# Antibody recognition of a cobaltochelatase subunit

The target was a cobaltochelatase subunit from an unclassified Candidatus Accumulibacter, or possibly one domain of that protein.

Target sequence: MQPATVVGLQQWAAHVTLDERVLAYAVAIVRASRDTPGLASGAGPRGPIALVRAARARALIGGRGFATPDDVKAVALPALRHRVTPTAEAEIEGLTADELLHSLLERVPAPRL

The site was largely helical and rich in charge. Helices supplied the acidic Asp70, Glu89, Glu93, Glu99 and Glu106, the basic Lys73 and Arg107, and Ala74, Leu77, Ala90, Leu100, His102 and Ser103. Loops contributed Pro37, Gly38, Thr87 and Leu95.

The binder was an antibody Fv. Its residues carry the prefix H: or L: for the heavy or light chain and are numbered sequentially along each, while target residues have no prefix.

Starting antibody: VH: QVQLTESGPGLVAPSQSLSITCTVSGFSLTSYSVHWVRQPPGKGLEWLVVIWSDGTTHYNSALKSRLSISKDNSKSQVFLKMNSLQTDDTAMYYCARQSAMDYWGQGTTLTVSS VL: DIELTQSPATLSVTPGDSVSLSCRASQSVYDKLHWYQQKSHESPRLLIKYADELESGIPSRFSGSGSGTDFTLSINSVETEDFGMYFCQQSIRRPVTFGGGTKLEIK

Co-folded model of the target and the binder:
């Protein structure tokens, strides 16, 4: 994908509607990453921005003008896997960021729209 | 209403393959993981495999060489295949939603017998 | 693999008694420990998730406690519909594992 095409998609994705409850869900996931046993550090303040951007892009690719909680959940692992760090204990035990993220995503309730 | 329903062949001969389908309703396979768990008659529960919402899979390593899982998100179906069946694969097979398995199907019985 | 050891294997009680069921993990599962009830010829039913969170629709006489390696399911004032098998399950590590179960039966 060429750079100009990527910029164009990002500009169109910015117009994808985001309900305040969907934004709150993205924030809740990131906050949970900072309070999950097994993670030494969670995603920082830019984590919700990354989630929202990816969710809007997913909605756009799916032909929709609005992002859903499903869009946020679907992009959470790729958006956050490099923004969290397992504890030393978890790493010694062989736990990965993906395993810990799968677990926390199942625990954070998705809003109903 | 969240619901999971397993369907399978019932009786299969040794060395053949099992194909079981989990049909779900009331939730999206793009938002929830689905697990397969089996229970031999009168015995405990054995986890087989998970397919995550993003399509990533993880298998019980003791069975990995014989198992495969896939799904069709648009049909709300998860598919389990198990090869090289033996009599000790006789069990009730369940699909369940999430790792804290909040919803279970009713189960489908598999009997492996000559 | 994480082994979950449930005790006792069988617990005989009279309705109205309060009971505690134990689940011990061979290594820490943090709070990723869940409890299920299974009656004869039925699918398991989730009671408690993440050690101490009561699942929606489950009576408040059920409660869970513990973290790390030692976990307890408590039933305050057992009712006749509570008799059956109880399993614990961990979800922190692959393979996901279940305990061997505790049978709660009428005395």

Every structure and binding effect described here was predicted by computation, not measured.

## H:D102E/L:V96F

The first mutant lengthened H:Asp102 in CDR-H3 to glutamate and enlarged L:Val96 in CDR-L3 to phenylalanine. Neither original residue was in sustained contact with the target. The pair was predicted to improve binding and was carried forward as the best design so far.

The new side chains also stayed clear of the target, although H:Thr30 gained a hydrogen bond to Asp70. An indirect adjustment of the loops is possible, but the contacts did not reveal which change mattered.

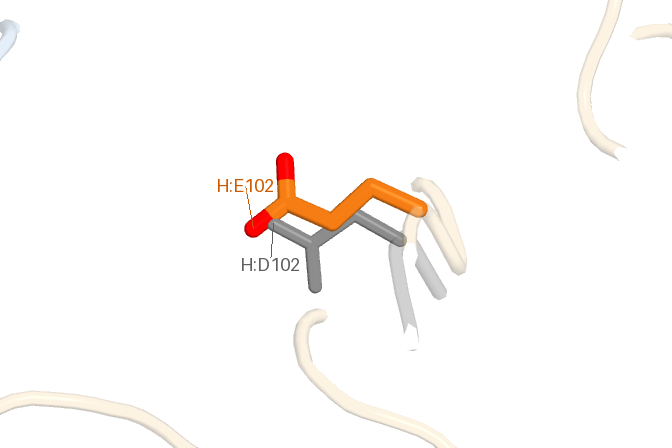
H:D102E, with the old side chain gray and the new one orange; target residues, blue in these close-ups, lie too far away to appear here. Throughout, dashed lines are the polar contacts of just the one model drawn; some don't hold up in repeat predictions, and the text doesn't count them.

## H:S33A/H:S99T

H:Ser33 in CDR-H1 hydrogen-bonded to Glu106, as did H:Ser99 in CDR-H3, which also used its backbone. Versus the best design so far, the mutant with alanine and threonine at these positions bound far worse in the prediction.

H:Thr99 preserved the serine's bonds, whereas H:Ala33 only grazed Glu106. Depriving a carboxylate of a hydroxyl partner was a likely cost, though threonine's extra methyl group may have contributed.

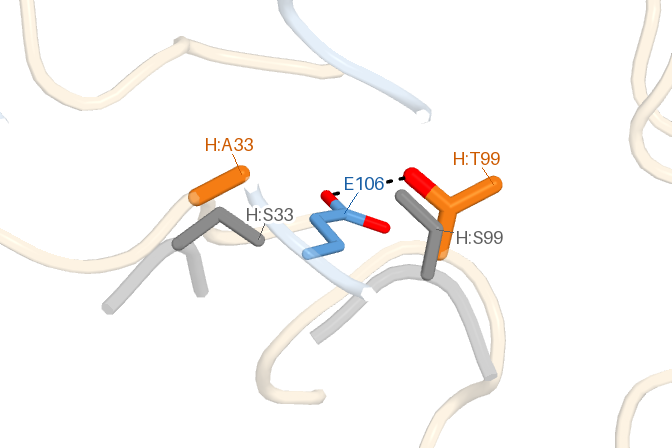
H:S33A and H:S99T beside target Glu106.

## H:S99R/L:R94Y

Here arginine replaced H:Ser99 at Glu106, and tyrosine replaced L:Arg94, the CDR-L3 residue that formed a salt bridge with Glu99. The prediction placed this mutant far behind the best design so far.

No reliable binding arrangement emerged. Arginine complements glutamate in charge but may have been too long for the serine's place, while tyrosine could not reproduce the salt bridge. Either change could have been responsible.

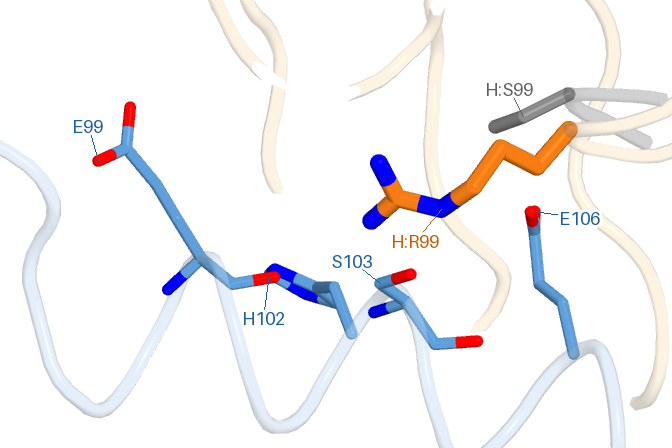
H:S99R laid onto the earlier design's pose, near target Glu99, His102, Ser103 and Glu106.

## H:T30D/L:Y50H

H:Thr30 in CDR-H1 hydrogen-bonded to Asp70, and L:Tyr50 in CDR-L2 lay against Arg107. With aspartate and histidine in their places, computed binding was weaker than for the best design so far.

H:Asp30 brought its negative charge up against Asp70, probably exchanging attraction for repulsion. L:His50 still met Arg107, but with a smaller ring that may have suited the guanidinium group less well.

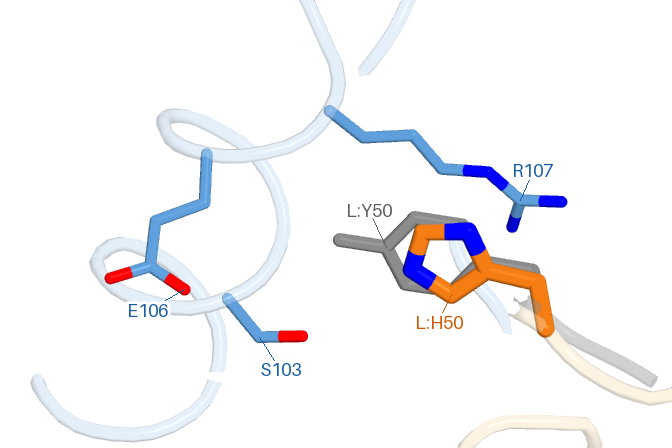
L:Y50H near target Ser103, Glu106 and Arg107.

## H:W52I/H:Q98H

H:Trp52 in CDR-H2 covered His102 and Glu106, and H:Gln98 in CDR-H3 also rested on Glu106. When they became isoleucine and histidine, the modelled interaction suffered greatly.

The antibody could not be placed with confidence. Isoleucine lacks the broad face of an indole and histidine the flexibility of glutamine, so either might have spoiled the fit around Glu106.

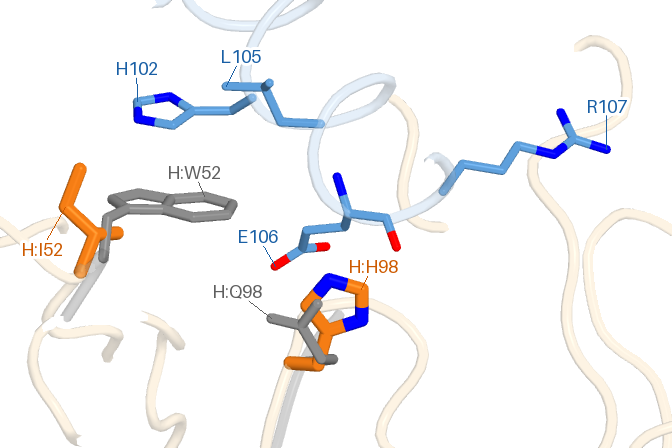
H:W52I and H:Q98H laid onto the earlier design's pose, near target His102, Leu105, Glu106 and Arg107.

## L:R93D

L:Arg93 in CDR-L3 hydrogen-bonded to the backbone of Glu93 and leaned on Leu95. The predicted effect of replacing it with aspartate was strongly unfavorable.

L:Asp93 still touched Leu95, but the hydrogen bond was gone and its carboxylate sat near Glu99. This single change suggested that a long, positive donor suited the acidic patch much better than a short acid.

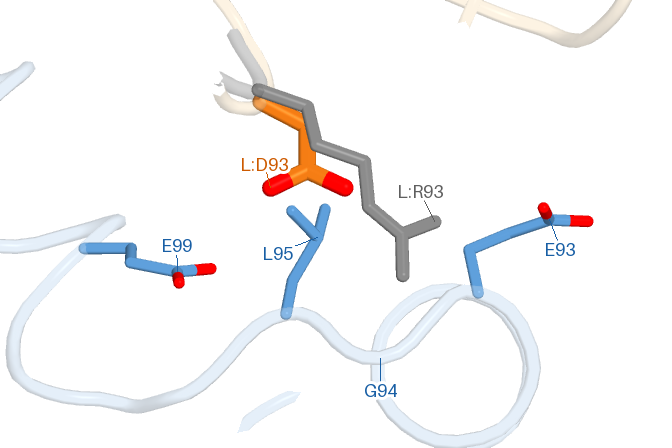
L:R93D among target Glu93, Gly94, Leu95 and Glu99.

## H:S99T/L:Y30R

Threonine again replaced H:Ser99 at Glu106, now alongside arginine in place of L:Tyr30, the CDR-L1 residue lying over Pro37 and Gly38. This combination was predicted to worsen binding.

H:Thr99 retained its hydrogen bonds, and L:Arg30 left the loop for a salt bridge with Glu93. Elsewhere, H:Thr30 lost its bond to Asp70, H:Trp52 its packing on Glu106, and L:Arg93 its contact with Leu95. The new ion pair apparently did not compensate. Because this setback was smaller than that of H:S33A/H:S99T, it also hinted that losing H:Ser33 had been costly.

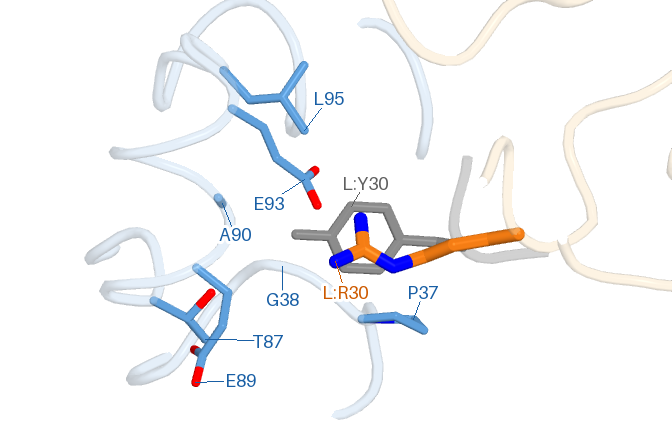
L:Y30R near target Pro37, Gly38, Glu93 and Leu95.

## L:D31V/L:Y50G

Both positions faced Arg107, L:Asp31 in CDR-L1 through a salt bridge and L:Tyr50 through its ring. Versus the best design so far, the valine and glycine mutant was computed to bind much worse.

Neither replacement held a contact, and the salt bridge from L:Glu53 to Arg107 disappeared too. H:Thr56 gained packing on His102 and L:Lys32 a hydrogen bond to Ser103, but these seemingly could not offset stripping Arg107 of its acidic and aromatic partners.

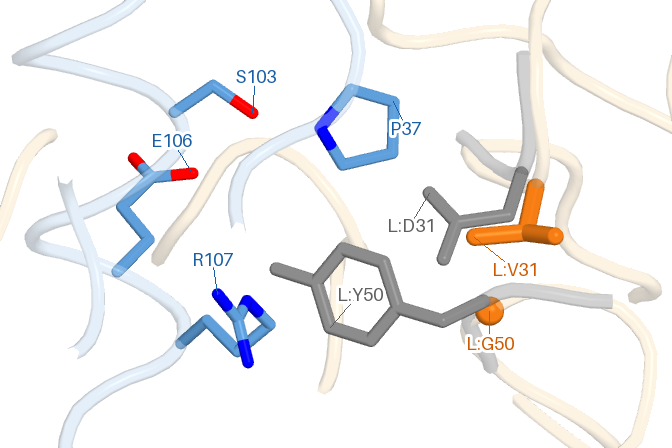
L:D31V and L:Y50G near target Pro37, Ser103, Glu106 and Arg107.

## H:S99D/L:Y30V

This mutant exchanged H:Ser99, bonded to Glu106, for aspartate, and L:Tyr30, over Pro37 and Gly38, for valine. It came out far behind the best design so far in predicted binding.

The modelling gave no dependable complex. Aspartate would have confronted Glu106 with a like charge, and valine may have been too short to reach the loop, but the two effects could not be separated.

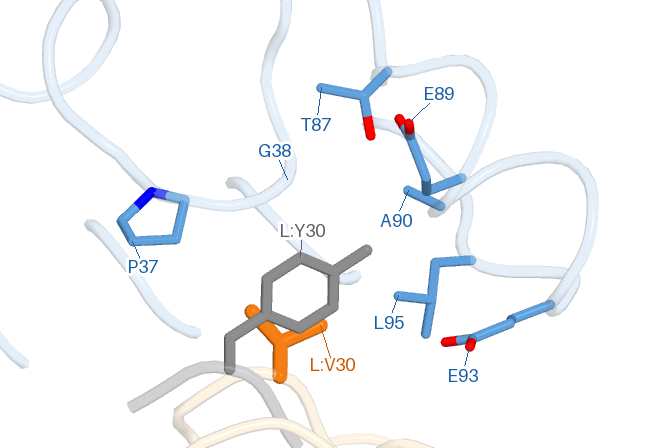
L:Y30V near target Pro37, Gly38, Glu93 and Leu95.

## H:S99L

Leucine alone replaced H:Ser99, a hydrogen-bond partner of Glu106. With it in place, predicted binding was much weaker than for the best design so far.

Again the antibody's placement was uncertain. Leucine adds bulk and cannot donate a side-chain hydrogen bond. Among the replacements tried here, only threonine appeared in well-defined complexes, suggesting a need for a small hydroxyl-bearing residue.

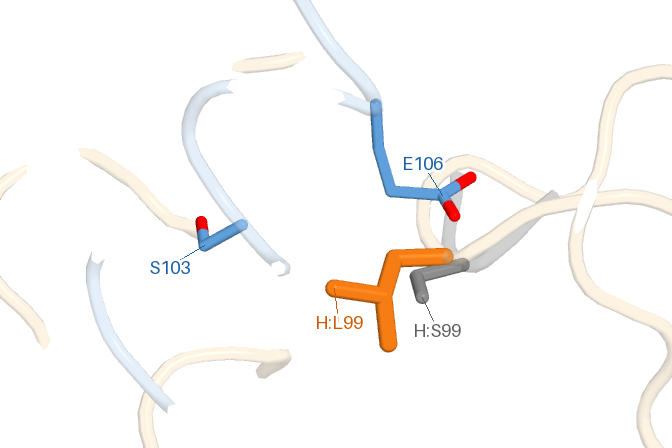
H:S99L near target Ser103 and Glu106.

## L:I92T/L:R94Q

In CDR-L3, L:Ile92 lay against Leu95 and L:Arg94 paired with Glu99. With threonine and glutamine substituted, the modelled interaction benefited, and this mutant became the best design so far.

L:Thr92 kept the contact with Leu95, while L:Gln94 scarcely reached Glu99. A close approach between the like charges of L:Lys32 and Arg107 also vanished. Relief of that repulsion may have helped, but this mutant alone could not show which change deserved credit.

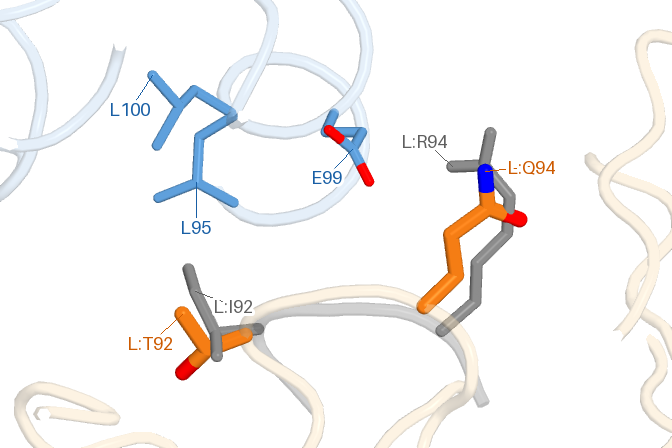
L:I92T and L:R94Q near target Leu95, Glu99 and Leu100.

## L:Q94R

L:Gln94, only marginally in touch with Glu99, was returned to arginine. The predicted effect was favorable, and the change was kept in the new best design so far.

L:Arg94 lay along Glu99 and restored the salt bridge, the likely source of the gain, while H:Thr56 came to rest on His102. The reversion also isolated L:I92T, now the only difference from the first mutant, as beneficial. Threonine's smaller branched side chain may have let the loop settle better, although its contact with Leu95 did not itself explain the advantage.

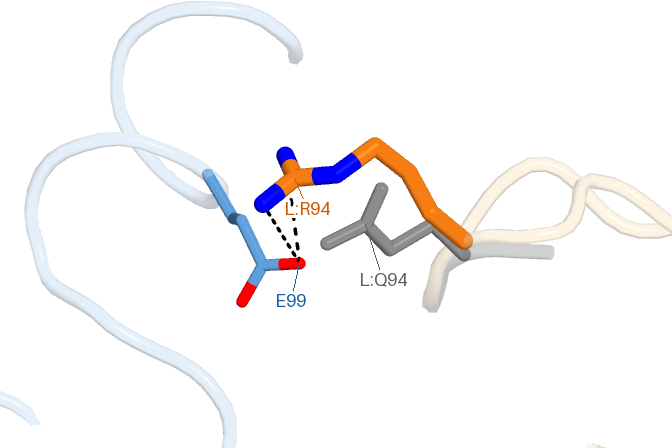
L:Q94R beside target Glu99.

## L:Y50N

Asparagine replaced L:Tyr50, whose ring lay against Arg107. The change was expected to worsen binding.

L:Asn50 still touched Arg107, but a small amide offers less surface and no cation–π interaction. That explanation also fitted the earlier histidine and glycine mutants, both of which had reduced or removed the ring.

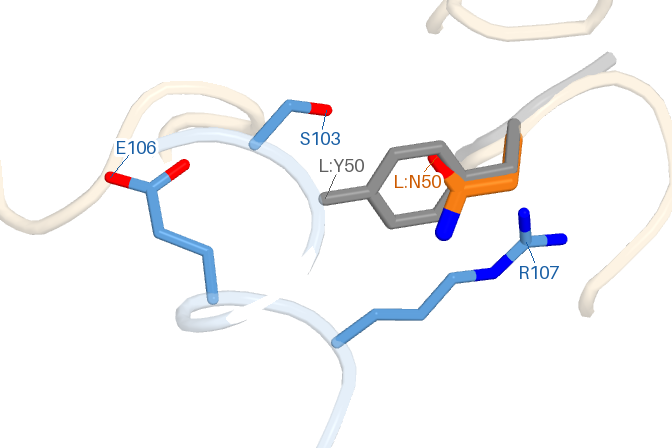
L:Y50N near target Ser103, Glu106 and Arg107.

## H:Q98I/L:Y30F

Isoleucine replaced H:Gln98, which rested on Glu106, and phenylalanine replaced L:Tyr30, which by now touched Pro37, Gly38 and Leu95 and hydrogen-bonded to Glu93. Versus the best design so far, modelled binding was far worse.

No trustworthy pose was obtained. Phenylalanine lacked the hydroxyl for Glu93, and isoleucine would have set a branched hydrocarbon beside charged Glu106. Either loss of polarity could have mattered.

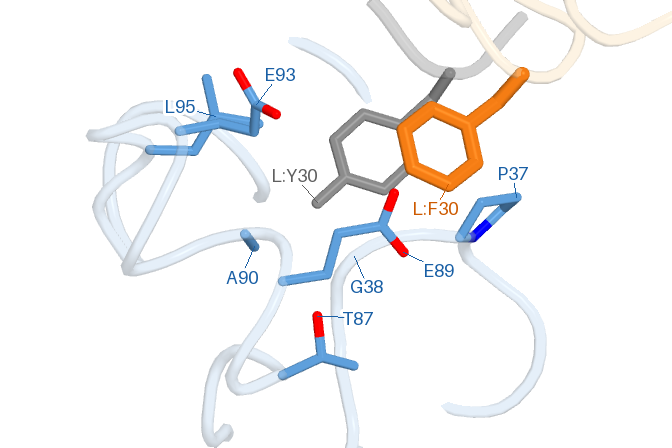
L:Y30F near target Pro37, Gly38, Glu93 and Leu95.

## H:S31E/H:T56P

H:Ser31 in CDR-H1 hydrogen-bonded to Asp70 and made a backbone hydrogen bond with Lys73, while H:Thr56 in CDR-H2 touched His102. The glutamate and proline mutant fell behind the best design so far in the prediction.

H:Glu31 kept the bond with Lys73 but pressed a like charge against Asp70, echoing H:T30D. H:Pro56 still met His102, so repulsion was the more evident explanation, although proline could have altered its loop.

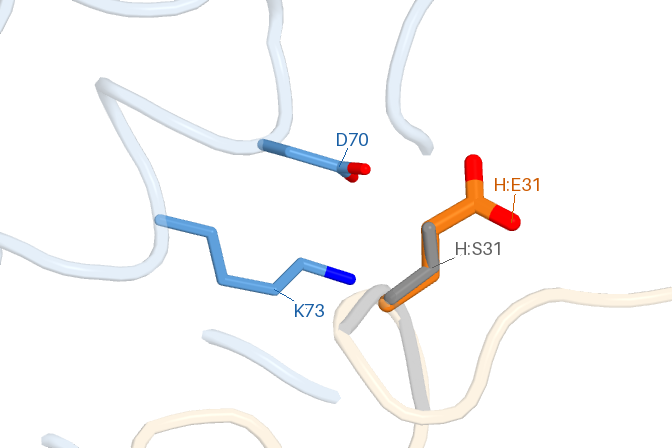
H:S31E near target Asp70 and Lys73.

## L:S28G/L:Y30S

In CDR-L1, L:Ser28 brushed Glu93, while L:Tyr30 bonded to it and spanned Pro37, Gly38 and Leu95. With glycine and serine in these places, computed binding was far weaker than for the best design so far.

Neither new residue maintained a contact. L:Arg93 gained packing on Glu93, but it and L:Thr92 left Leu95, and H:Thr30 lost its bond to Asp70. Removing the large ring probably unsettled the wider interface, though glycine's flexibility may have played a part.

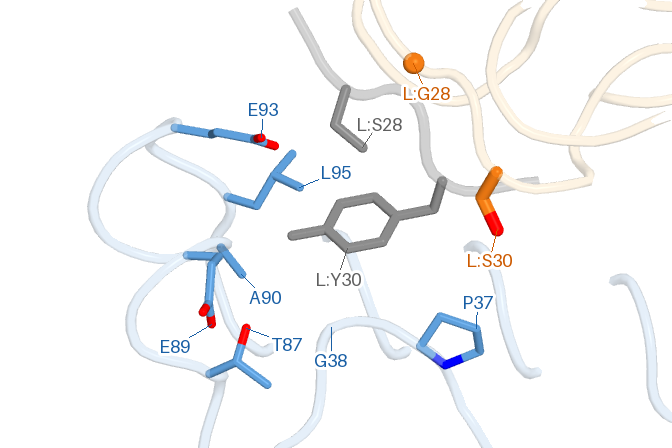
L:S28G and L:Y30S near target Pro37, Gly38, Glu93 and Leu95.

## The resulting design

The best design overall was the one obtained after L:Q94R, differing from the start by H:D102E/L:I92T/L:V96F. It was predicted to bind far better than the starting antibody, with a confidently modelled interface.

Final antibody: VH: QVQLTESGPGLVAPSQSLSITCTVSGFSLTSYSVHWVRQPPGKGLEWLVVIWSDGTTHYNSALKSRLSISKDNSKSQVFLKMNSLQTDDTAMYYCARQSAMEYWGQGTTLTVSS VL: DIELTQSPATLSVTPGDSVSLSCRASQSVYDKLHWYQQKSHESPRLLIKYADELESGIPSRFSGSGSGTDFTLSINSVETEDFGMYFCQQSTRRPFTFGGGTKLEIK

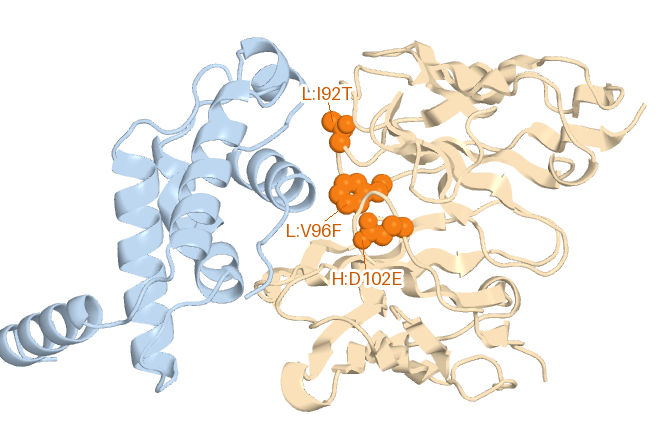
The whole final complex, with the target pale blue, the antibody pale orange and the side chains that differ from the start as orange spheres.

## What the target asked of a binder

Around Glu106, the predictions favored small hydroxyl donors at H:Ser33 and H:Ser99, flanked by the broad ring of H:Trp52 and the flexible amide of H:Gln98. Asp70 was best met by neutral donors at H:Thr30 and H:Ser31. Arg107 suited the ring of L:Tyr50 together with the acids L:Asp31 and L:Glu53.

Near Glu93 and Glu99, the predictions favored long positive side chains at L:Arg93 and L:Arg94, with the compact L:Thr92 against Leu95. L:Tyr30 supplied both a ring for Pro37 and Gly38 and a hydroxyl for Glu93. Support was firmest at H:Ser99, L:Tyr50 and L:Thr92 through L:Arg94, where the effects of single changes were isolated.

The predictions argued against placing acids beside Asp70, Glu99 or Glu106, putting bulky residues in place of H:Ser99, and shrinking the aromatic side chains that covered the site.